Redesigning a minibinder for an antibiotic biosynthesis monooxygenase

The starting design is an 86-residue minibinder: RAKSYAVMEFEQAIEKADNPENLTREELEQLAKDIEKDFVLNLKAYKRLPEQYKDDPEEVKEKKEDEKEVEVLYKKAREKAKKALQ

Its target is an antibiotic biosynthesis monooxygenase from Pseudomonadota: MKEVSAVAITLAKPGFEDKVGIALEALIAPTRQEKGMLQYEMHRDPKNPRSFVFIERWEDEEDFRVHCGSRHVEAYLKQTDGWIEHSVLYTLEKVA

Folding the sequences together gives this model.
Amino acid sequence: MKEVSAVAITLAKPGFEDKVGIALEALIAPTRQEKGMLQYEMHRDPKNPRSFVFIERWEDEEDFRVHCGSRHVEAYLKQTDGWIEHSVLYTLEKVA
Amino acid sequence: RAKSYAVMEFEQAIEKADNPENLTREELEQLAKDIEKDFVLNLKAYKRLPEQYKDDPEEVKEKKEDEKEVEVLYKKAREKAKKALQ
Repeated sequence: MKEVSAVAITLAKPGFEDKVGIALEALIAPTRQEKGMLQYEMHRDPKNPRSFVFIERWEDEEDFRVHCGSRHVEAYLKQTDGWIEHSVLYTLEKVA
Repeated sequence: RAKSYAVMEFEQAIEKADNPENLTREELEQLAKDIEKDFVLNLKAYKRLPEQYKDDPEEVKEKKEDEKEVEVLYKKAREKAKKALQ
């Protein structure tokens, strides 16, 4: 099994940053209970508080994909539909 | 309407296959391999996910619809990548 690193970047629309932040924080507790979760840390850019960054590690890609389709992630996507200006997910292989 | 990450993944693959002039031959061959690998990984995830939503019939229905949509998009991505490689 090969470990997966991921970086998820979410830019809230102006005026939605606090709502998006609350919705993202709600992912933390259920995600920490998932099989294969090694690291799941939420960050907010102090110079651009509409921007949130998750730094993640998972035991393998299957566990990561189960997370991405999980009940709590799906609820987040539904709740925040229309609040997000831009989002990107980097699924990464550690090289060093 | 919110899209699953799996749907977004195959929509992106379709977009790349629709614009093969933006890819080298090697990148196009890798895209075709990635389409197959990604679908297998999604199928594995779909086998594990029902435990999370078995207590909500509407969520079960929505996830099954998502799985069907992903399969449709996978088939489209596969066909477009195959055609682009010809």

None of these binders has been made or tested; all structures and outcomes are computed.

The binder sets three helices against a mostly helical stretch of the target. Helix 1 reaches target C68, V73 and L77, helix 2 runs along target E61 to R71, and helix 3 meets target R71, E74 and K78. Below, residues belong to the binder unless marked as the target's. Each variant is built on the baseline, the best design so far.

Would A45→G be a step backward for this binder? Yes, predicted binding worsens sharply. In helix 2, A45 rests against target R65 and V66; with glycine, the binder cannot be placed reliably. Losing the methyl group probably removes a close fit and loosens the helix.

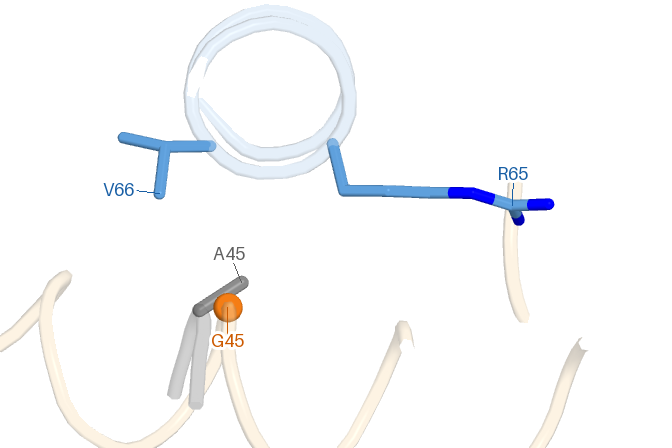
A45→G beside target R65 and V66, with the old side chain gray, the new orange and target residues blue. Throughout, dashed lines are the polar contacts of just the one model drawn; the text goes by what most predictions agree on, which may be fewer bonds.

Is there any binding benefit from S4→W? None, it is a predicted liability. Loop residue S4 only grazes target E74 and L77. Tryptophan reaches target G69, but A2 leaves target D81 and Y5 leaves target V73 and L77, suggesting that the bulky ring displaces its neighbors.

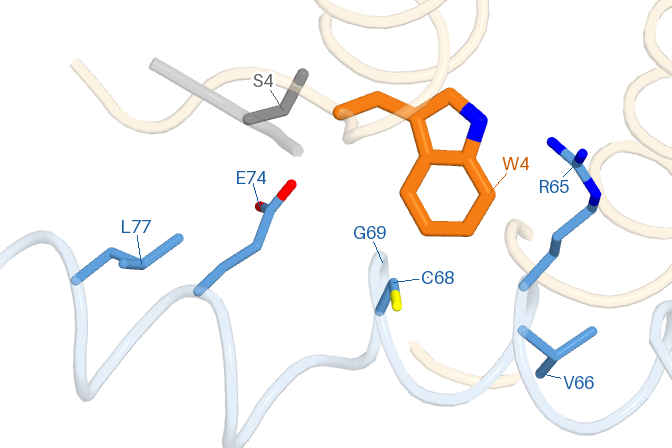
S4→W with target residues including G69, E74 and L77.

The R48→N variant beats the baseline: agree or disagree? Disagree; it is predicted to bind far worse. From helix 2, R48 lies against target E62 and V66 and forms salt bridges with target E62 and D63. Short, neutral asparagine only brushes target E62, and L49, Q52 and D55 lose contacts too.

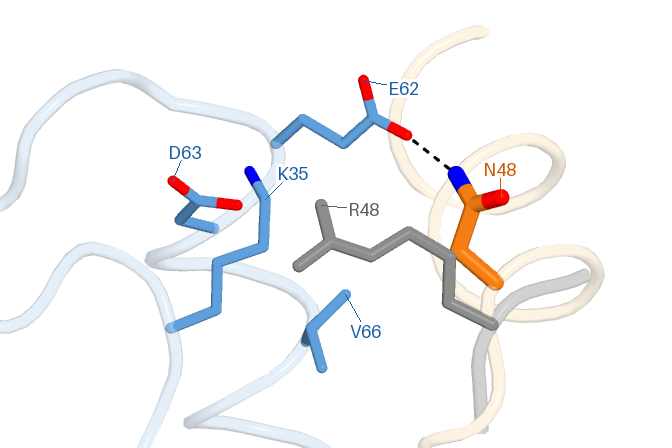
R48→N with target K35, E62, D63 and V66.

Would N42→D + K63→G set the binder back? Yes, modelled binding falls steeply. N42 in helix 2 only skims target R65, while K63 in helix 3 hydrogen-bonds to the target's G69 backbone and pairs with its E74. The variant has no dependable bound arrangement. Lost bonds and a floppier helix are plausible causes, but the substitutions cannot be judged separately.

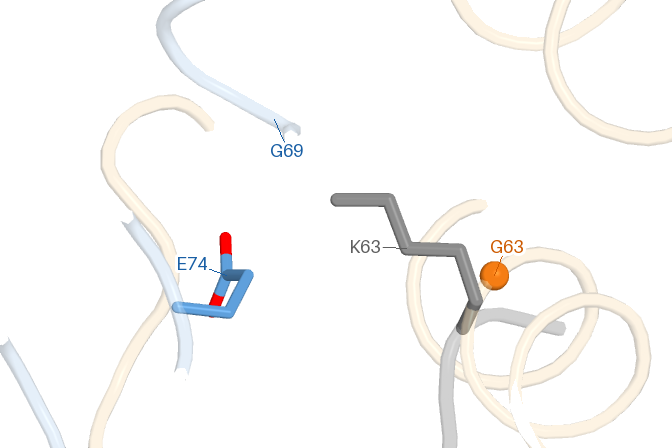
K63→G with target G69 and E74.

Does binding gain anything from D38→E + Q52→E? No, it is predicted to weaken. Both sit in helix 2. E38 keeps the salt bridge to target R65, though it and L41 no longer nestle against that residue. E52 gives up Q52's fit against target S70 and its hydrogen bonds to target R71. Either loss could matter.

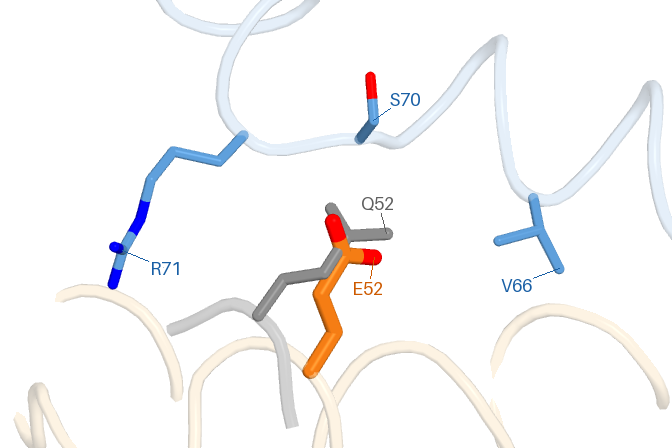
Q52→E with target V66, S70 and R71.

R48→G makes a better binder: agree or disagree? Disagree; computed binding is far worse. Glycine keeps none of arginine's contacts, and Q52 again slips off target S70. Together with the asparagine result, this suggests that the position needs reach and positive charge.

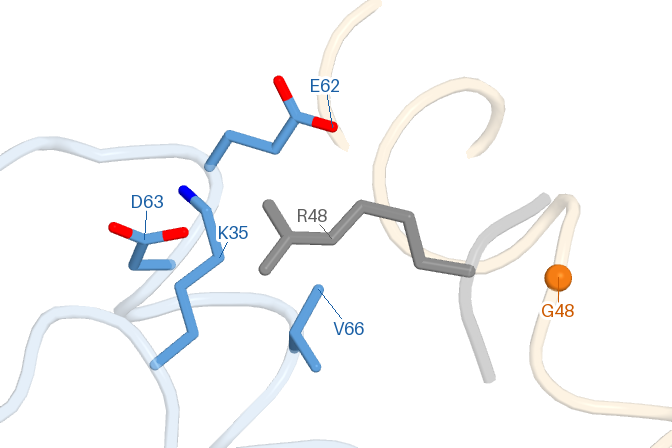
R48→G with target K35, E62, D63 and V66.

Would K3→N + N42→Y be a step backward? Yes, a large one in predicted binding. Before and after, loop position 3 just grazes target L77, as position 42 does target R65. The cost may arise elsewhere: A2 loses target L77 and D81, and D66 comes near the similarly negative target E74.

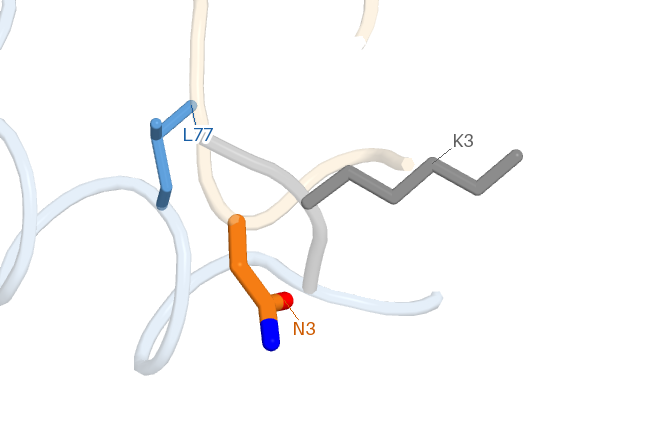
K3→N with target L77.

Any binding benefit from E59→L + D66→Q? Yes, a predicted benefit. In helix 3, leucine gives up E59's salt bridge but still lies against target R71. D66 has no lasting contact, whereas Q66 hydrogen-bonds to target E74, plausibly because a neutral amide suits that acid better. The pair gains even though Q52 loses its contacts and binder E62 nears target E74. Both substitutions enter the baseline.

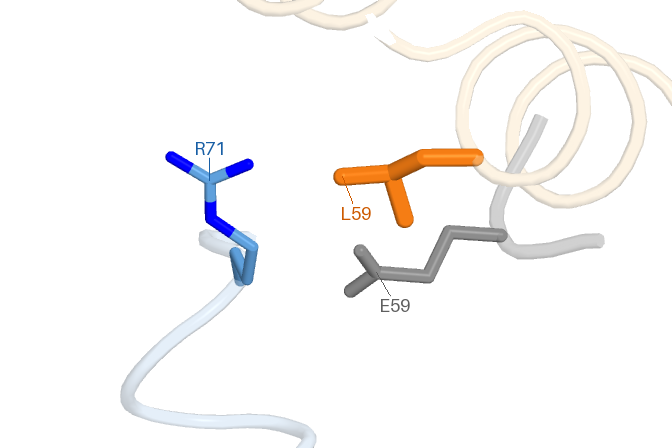
E59→L with target R71.

N42→E + L59→Q improves on this baseline: agree or disagree? Disagree; predicted binding is about equal. N42, which now hydrogen-bonds to target R65, gives way to a salt bridge, and Q59 trades leucine's packing for a hydrogen bond to target R71. Q52 and Y53 gain hydrogen bonds while D56 loses its salt bridge to target R71, so the changes may cancel. Neither substitution is kept.

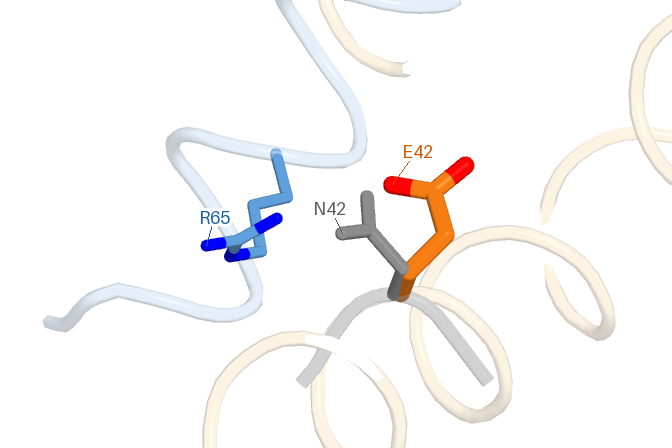
N42→E with target R65.

Would L41→Q + K44→H lose ground? No, the prediction is more like standing still. In helix 2, Q41 still covers target E61 and R65, and H44 still leans on target E62. These positions seem to tolerate different chemistry. The baseline stays.

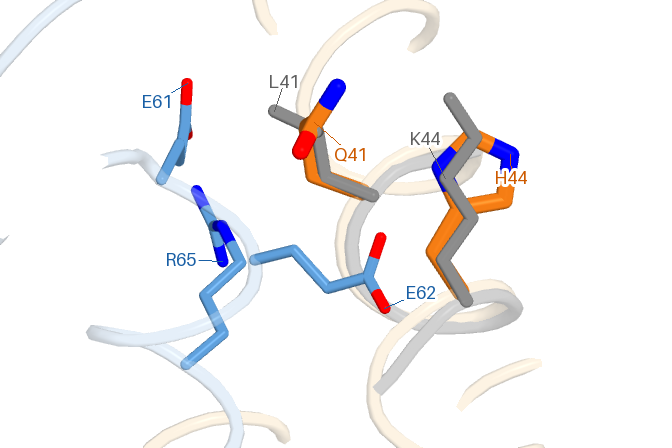
L41→Q + K44→H with target E61, E62 and R65.

Is anything gained from D38→E + L41→N? No benefit and no harm are predicted. E38 loses the salt bridge to target R65, and positions 41 and 42 also let go of that arginine. N41 stays against target E61 and adds a hydrogen bond to it, perhaps compensating. The pair is set aside.

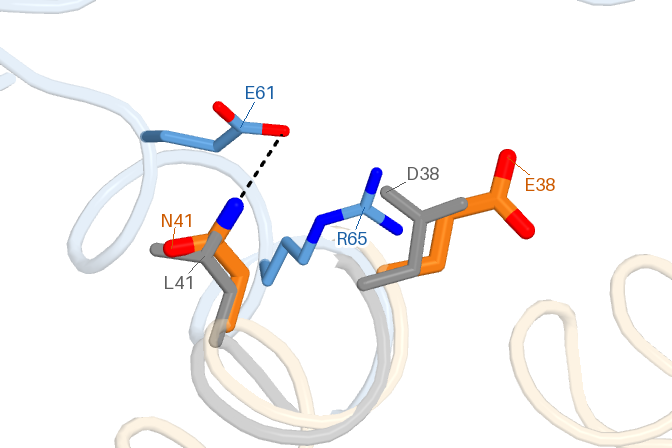
D38→E + L41→N with target E61 and R65.

The A45→F + L49→Y variant outdoes the baseline: agree or disagree? Disagree; modelled binding is much worse. Position 45 shifts from target R65 and V66 to target V66 and G69, where L49 previously sat, and Y49 hardly reaches target G69. R48 loses its salt bridge to target D63, although K44 gains one to target E62. The rings probably crowd this close-fitting face of helix 2.

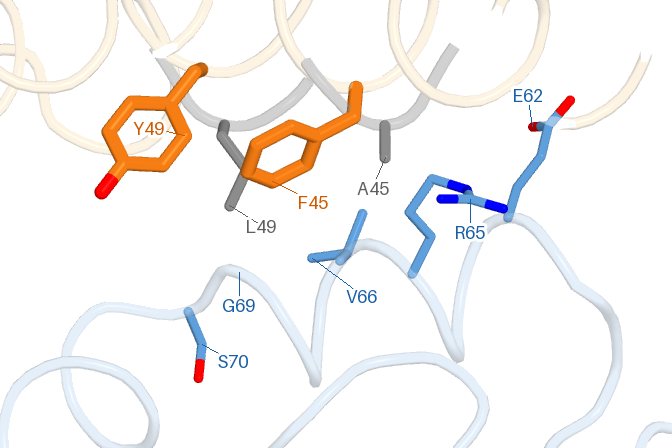
A45→F + L49→Y with target residues including R65, V66 and G69.

Would E71→I be a step backward? No, it is a predicted step forward. Neither side chain at this helix 3 position holds a contact with the target, so contacts do not explain the gain. An effect on the binder's own fold is possible. I71 joins the baseline.

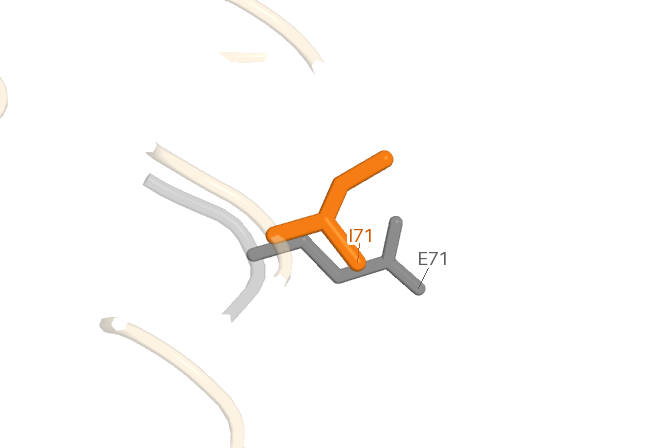
E71→I, with no target residue close enough to draw.

Any benefit from Y5→F + P50→M? None is predicted, and no harm either. In helix 1, F5 keeps tyrosine's contacts with target C68, V73 and L77 and adds target L89, suggesting that the hydroxyl is dispensable. Position 50 in helix 2 remains off the interface. The baseline is unchanged.

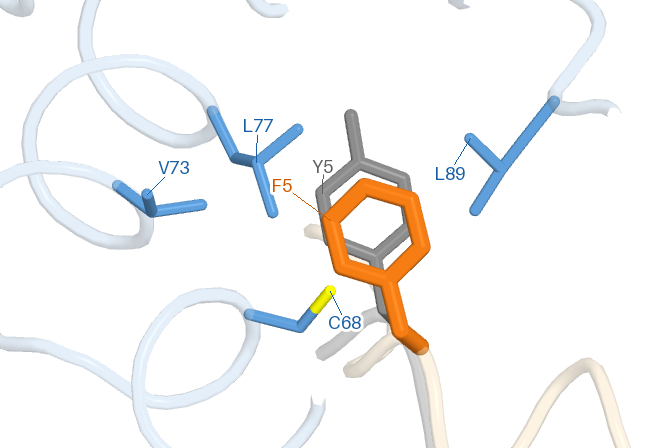
Y5→F with target C68, V73, L77 and L89.

P20→S + K63→Y gives a better binder: agree or disagree? Disagree; computed binding is about level. Loop position 20 does not engage the target in either form. Y63 loses lysine's salt bridge to target E74 but settles against target G69, keeping the hydrogen bond to its backbone and adding one to that of target R71. The trade looks even, and the pair is not kept.

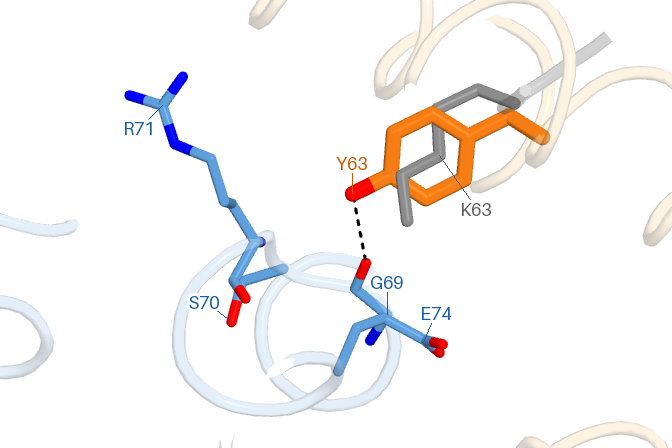
K63→Y with target G69, S70, R71 and E74.

Would N42→F + K63→Y set the binder back? No, predicted binding improves. F42 loses the hydrogen bond to target R65 and merely brushes it. Y63 again exchanges its salt bridge for a fit against target G69, while A2 gains packing and a backbone hydrogen bond with target D81. The previous variant hints that F42 contributes, but neither substitution is tried alone, and F42's own contacts offer no explanation. Both are carried forward.

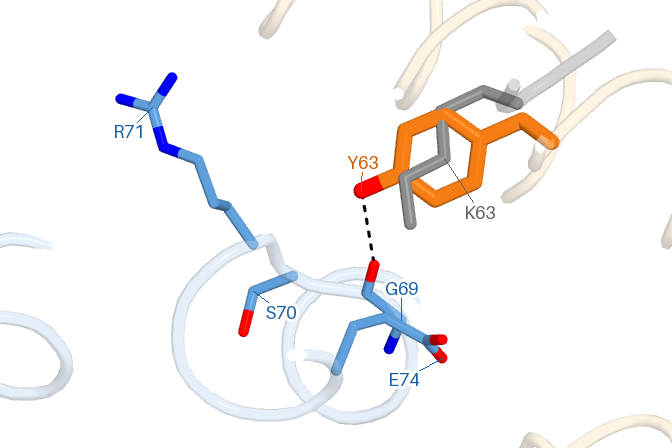
K63→Y with target G69, S70, R71 and E74.

Does binding benefit from R48→E + L49→E? No, the pair is a severe predicted liability. With R48's salt bridges and L49's cover of target V66 and G69 removed, no reliable placement emerges. The glutamates likely face repulsion from target E62 and D63 and put charge on a nonpolar patch.

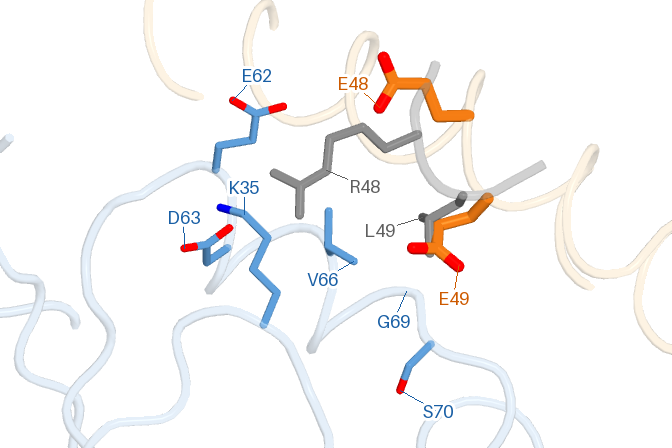
R48→E + L49→E with target residues including E62, D63, V66 and G69.

The best design carries N42→F + E59→L + K63→Y + D66→Q + E71→I. It has a confidently modelled interface and is predicted to bind far better than the start.

Its sequence is: RAKSYAVMEFEQAIEKADNPENLTREELEQLAKDIEKDFVLFLKAYKRLPEQYKDDPELVKEYKEQEKEVIVLYKKAREKAKKALQ

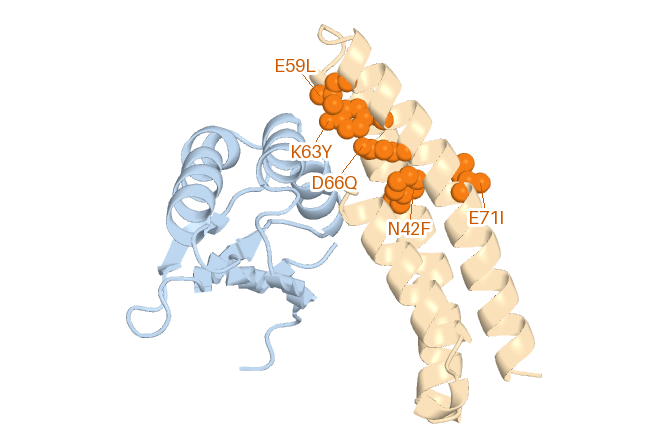
The final complex, with the target pale blue, the binder pale orange and side chains that differ from the start as orange spheres.

Against this target, the predictions favor an interface built around helix 2: a long, positive R48 for target E62 and D63, a small A45 against target R65 and V66, and a nonpolar L49 over target V66 and G69. Beside these, they favor an aromatic ring at position 5 on target C68, V73 and L77, with A2 free to approach target L77 and D81.

In helix 3, they favor leucine at 59 along target R71 together with glutamine at 66 facing target E74, and accept lysine or tyrosine at 63 to bond to the target's G69 backbone. I71 and the F42 and Y63 pair also help in the models, for less clear reasons, while positions 38, 41 and 44 allow some variety. The predictions argue against glycine at 45, a short side chain at 48 and tryptophan at 4, and against the combinations that put large rings at 45 and 49, acids at 48 and 49, or glycine at 63.